# Nanobody variants against venom protein 59.1 of Lychas mucronatus

Target, venom protein 59.1: EQECNCDKSCEPVKDCTFGTAMDKCGCCEVCAVGIGHFCGKFFNNAVCAEGLKCAKLGEGADGEALEICLRA

Starting nanobody: EVQLLESGGGEVQPGGSLRLSCAASGFISDDYIQSWYRQAPGKQREWVSVILTDGSTKYAESVKGRFTISRDNAKNTLYLQMSSLRAEDTAVYYCARFNIWDDDPSDPSWGQGTLVTVKP

The site comprised target strand residues, including L57, L66, I68 and L70, and loop residues, including I35, G36, F38 and F43. Nanobody framework residues Y37 and W47 hydrogen-bonded to the target backbone at L57 and E59, respectively. CDR2 covered target F38, while CDR3 lay against target I35, G36 and L70.

Numbering is sequential along each chain, and residues belong to the nanobody unless assigned to the target. All structures and binding effects described here were computed, not measured.

## V50W, L52Y, W101I and P105V

This design was far inferior to the starting nanobody by the score. Originally, V50 and L52 in CDR2 shared a hydrophobic patch formed by target F38, L66 and I68. In CDR3, W101 contacted target I35 and R71, and P105 met target L70. The mutant could not be placed reliably, so its contacts were uncertain. Larger aromatics may have crowded the patch, but no mutation was tested alone.

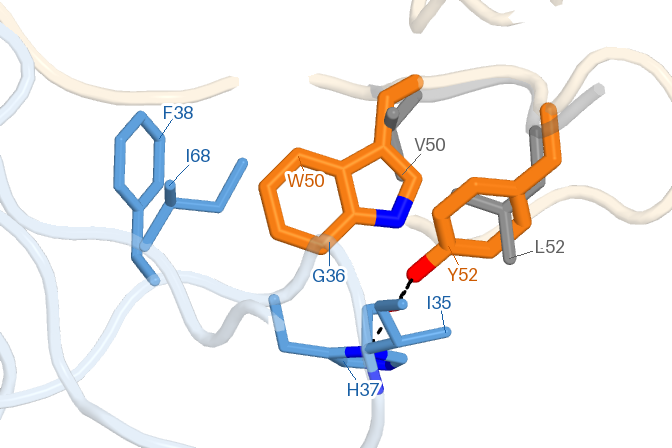
L52Y and V50W near target I35, G36, H37, F38 and I68, with the old binder laid onto the new pose, old side chains gray, new ones orange and target residues blue. Dashes in these pictures mark polar contacts in a single prediction; the description keeps to bonds found in a majority of the models.

## I100V and P108Q

These CDR3 mutations were predicted to strengthen binding and were carried forward as the best design so far. P108 had made no steady contact, whereas Q108 lay against target L57 and hydrogen-bonded to its backbone. The smaller V100 kept target G36 but gave up I35 and L70. Glutamine's amide, a hydrogen-bonding group that proline lacks, plausibly helped, although both mutations came together.

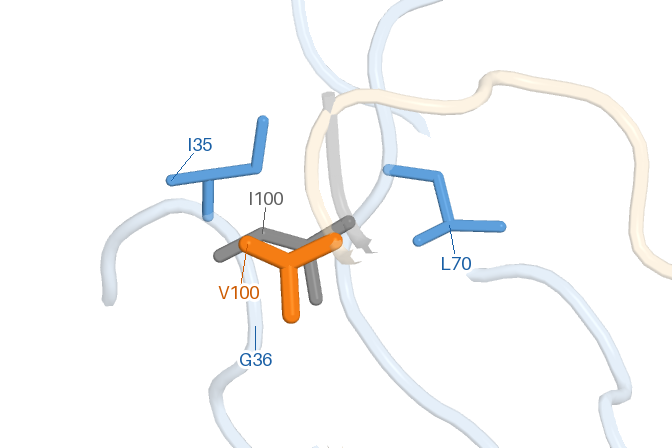
I100V beside target I35, G36 and L70.

## S106D

S106D scored level with the best design so far and was not kept. Neither serine nor aspartate at this CDR3 position steadily contacted the target, suggesting that the added charge had no partner.

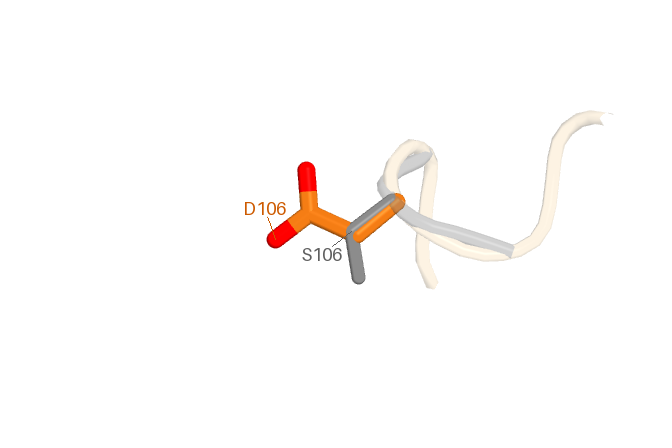
S106D, with no target residue near enough to be drawn.

## Q108L

The calculation disfavored Q108L. Leucine only grazed target L57 and, having no polar side-chain group, lost the hydrogen bond to its backbone. This supported a role for the glutamine amide, and Q108 was retained.

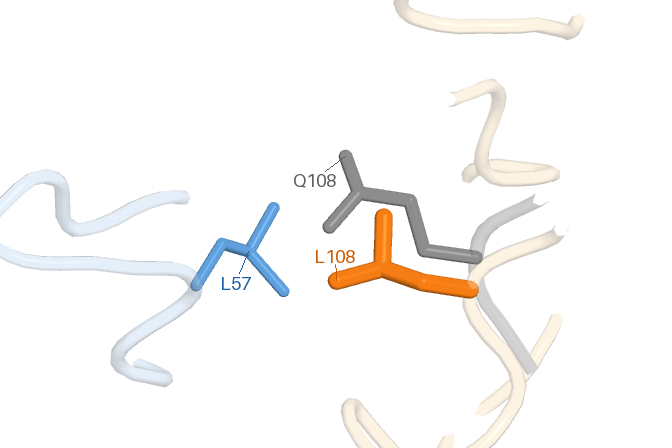
Q108L next to target L57.

## S56N and D102F

This pair underperformed the best design so far in silico and was dropped. In CDR2, N56 brushed target F38, where serine had made no steady contact. In CDR3, F102 lost the marginal contact of D102 with target L70. These small changes did not clearly explain the decline, although contacts also shifted elsewhere, with D103 leaving target R71.

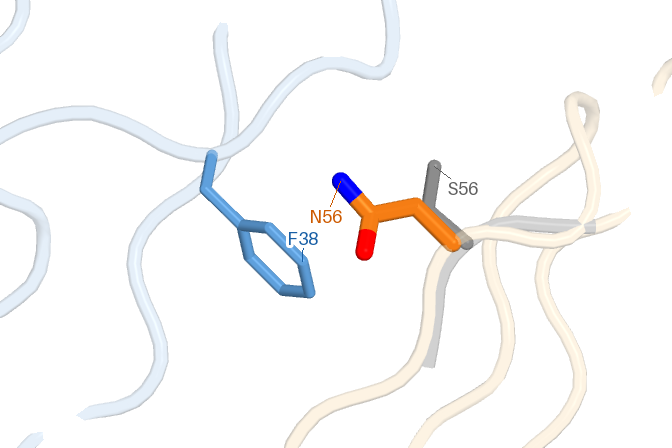
S56N beside target F38.

## F98H

Predicted binding was essentially unchanged by F98H, which was not adopted. F98 in CDR3 had bridged target L57 and L70, while the smaller, more polar histidine reached only the former. Contact with both leucines thus appeared unnecessary here.

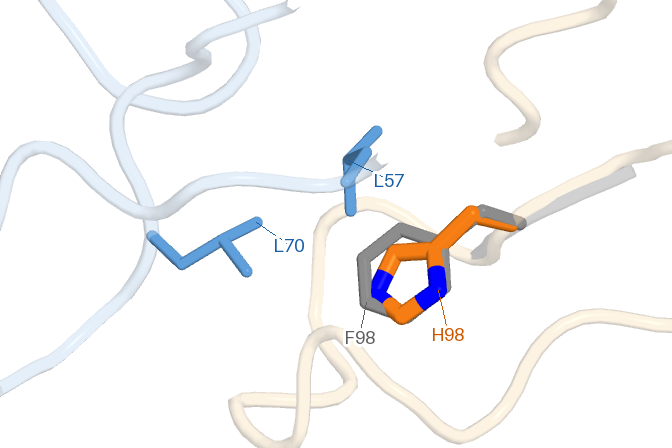
F98H with target L57 and L70.

## D102F and P105V

Together, these mutations were neutral by the score and were not kept. Position 102 stayed in marginal contact with target L70. P105 had touched target K56, L57 and L70, of which valine retained only L57. New contacts elsewhere, such as L52 with target H37, may have compensated.

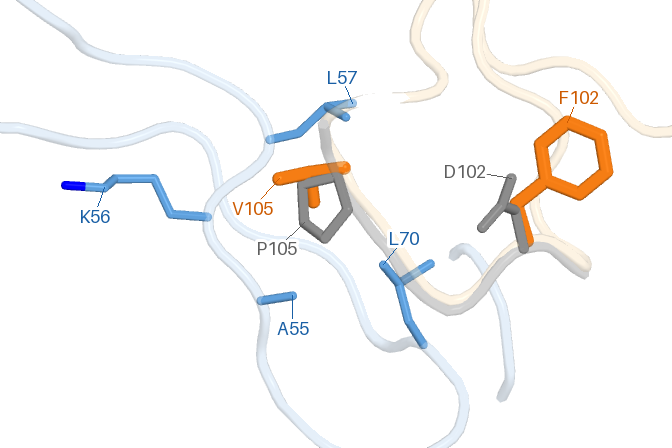
P105V and D102F near target A55, K56, L57 and L70.

## V50F, L52M, W101L and P105K

This combination was predicted to weaken binding greatly and was discarded. F50 added target F43 to its contacts, and M52 spread from target F38 to G36, H37 and I68. However, L101 lost the tryptophan's contact with target I35, K105 kept only target L57, and Y37 lost its hydrogen bond to the target backbone. Extra bulk in CDR2 may have displaced the nanobody, although the CDR3 changes could equally have been responsible.

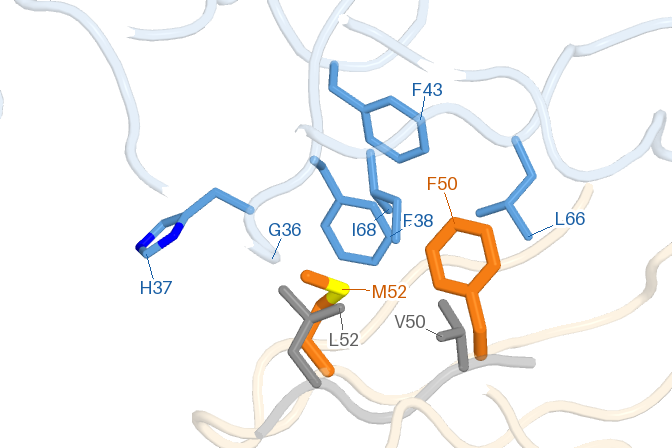
L52M and V50F among target G36, H37, F38, F43, L66 and I68.

## I28T, V100I, D103E and Q108L

The calculation rated this design about equal to the best design so far, which stood. Position 28 in CDR1 stayed off the interface, and I100 met target G36 as valine had. E103 kept target R71 and added a backbone hydrogen bond with target K53, while L108 lost hold of target L57. Since Q108L alone was disfavored, the other mutations presumably offset its cost.

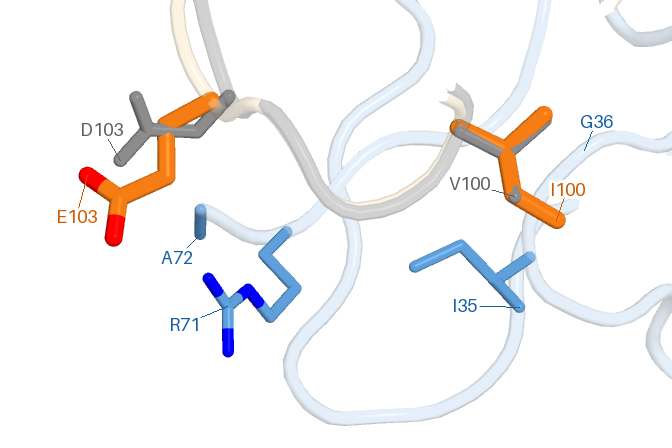
D103E and V100I with target I35, G36, R71 and A72.

## F98Y

F98Y made no appreciable difference in silico, so F98 remained. Tyrosine spanned target L57 and L70 just as phenylalanine had, and its hydroxyl apparently added nothing.

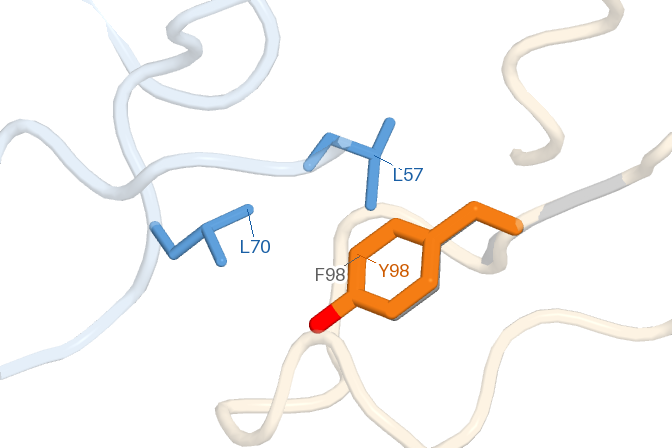
F98Y against target L57 and L70.

## Q108Y

By the score, Q108Y was inferior to the best design so far and was set aside. Tyrosine preserved both the contact with target L57 and the hydrogen bond to its backbone, so those interactions did not explain the result. The bulky ring may have shifted the pose, as I33 lost target G36 and Q44 lost target E59.

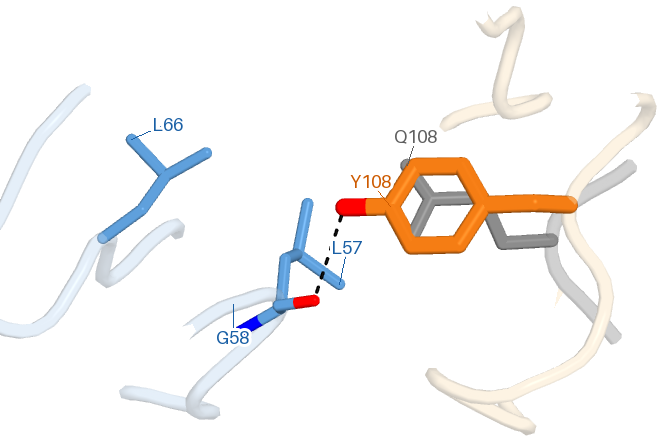
Q108Y near target L57, G58 and L66.

## D31E, Q34M, S56N and P105V

This set was slightly favored by the calculation and became the best design so far. CDR1 positions 31 and 34 had no steady target contact before or after. N56 gained a glancing contact with target F38, and V105 kept target L57 while losing K56 and L70. The contacts offered no clear reason for the small gain.

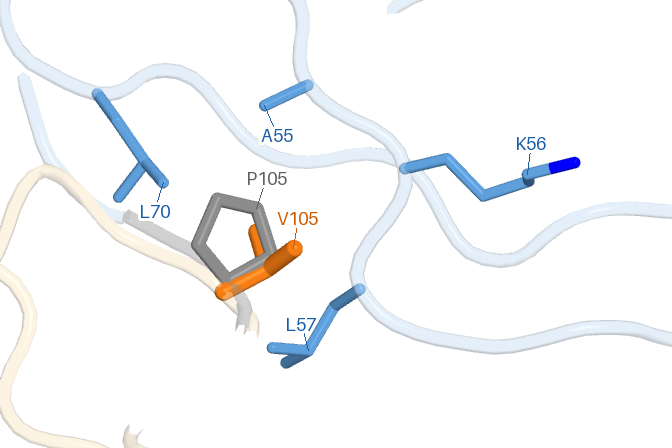
P105V alongside target A55, K56, L57 and L70.

## K58G

K58G outperformed the best design so far in silico and was carried forward. The CDR2 lysine had rested against target F38 and F43, whereas glycine scarcely reached the first of these. Meanwhile, W47 gained contacts with target F42, G58 and E59, though it lost a hydrogen bond to the backbone of target E64. Removing a long, charged side chain from this aromatic patch may have let the tryptophan settle more closely.

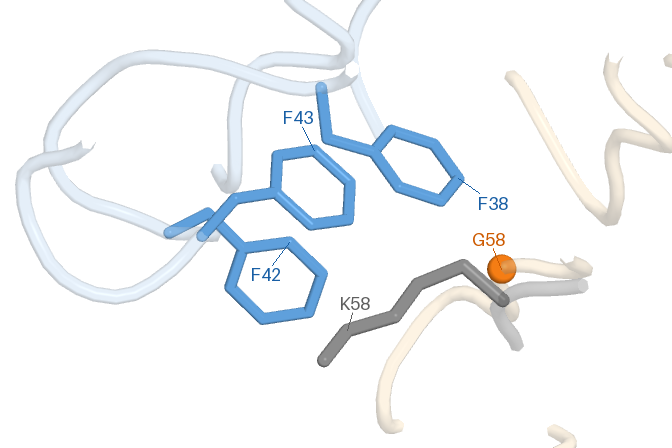
K58G facing target F38, F42 and F43.

## N56I, T57I, V100I and V105P

These mutations left predicted binding about the same and were not adopted. Like their predecessors, I56 lay against target F38 and I57 skimmed it. I100 lost target I35, while P105 added target A55 and L70. Gains and losses may have cancelled.

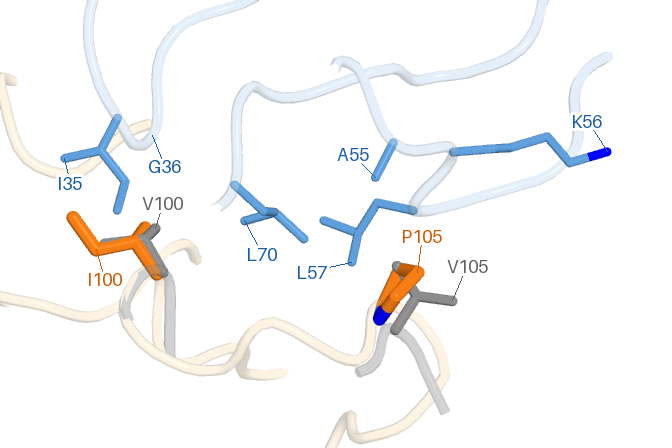
V105P and V100I near target I35, G36, A55, K56, L57 and L70.

## The resulting design and the target's preferences

The best design overall carried D31E, Q34M, S56N, K58G, I100V, P105V and P108Q. It was far superior to the starting nanobody by the score, and its interface was predicted with confidence.

Final sequence: EVQLLESGGGEVQPGGSLRLSCAASGFISDEYIMSWYRQAPGKQREWVSVILTDGNTGYAESVKGRFTISRDNAKNTLYLQMSSLRAEDTAVYYCARFNVWDDDVSDQSWGQGTLVTVKP

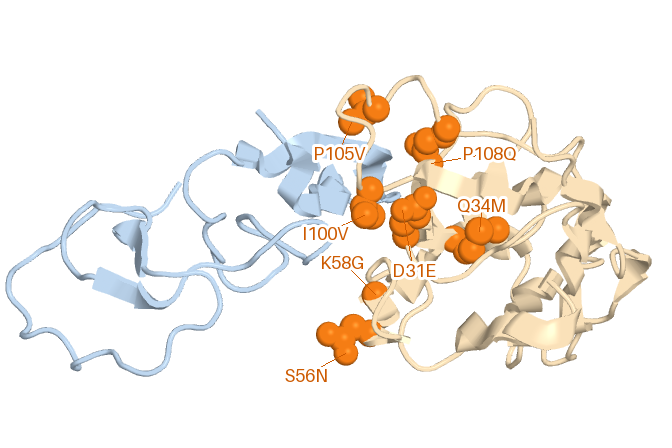
The final complex, with the target pale blue, the nanobody pale orange and side chains that differ from the start as orange spheres.

The predictions favored a binder that hydrogen-bonded to the target's strand backbone while covering nearby hydrophobic side chains. Y37 and Q108 bonded to target L57, and W47 bonded to target E59 while contacting target F42 and L66. The two framework aromatics were never varied, but at position 108 glutamine was preferred to leucine or tyrosine.

Around target F38, the calculation favored the modest aliphatic residues V50 and L52, with glycine rather than lysine at 58. In CDR3, it accepted any of the three rings tried at 98, valine or isoleucine at 100 beside target G36, and valine or proline at 105 beside target L57, with W101 retained against target I35. The predictions weighed most heavily against designs that put an aromatic at 50 while also replacing L52, W101 and P105, although the individual costs remained unresolved.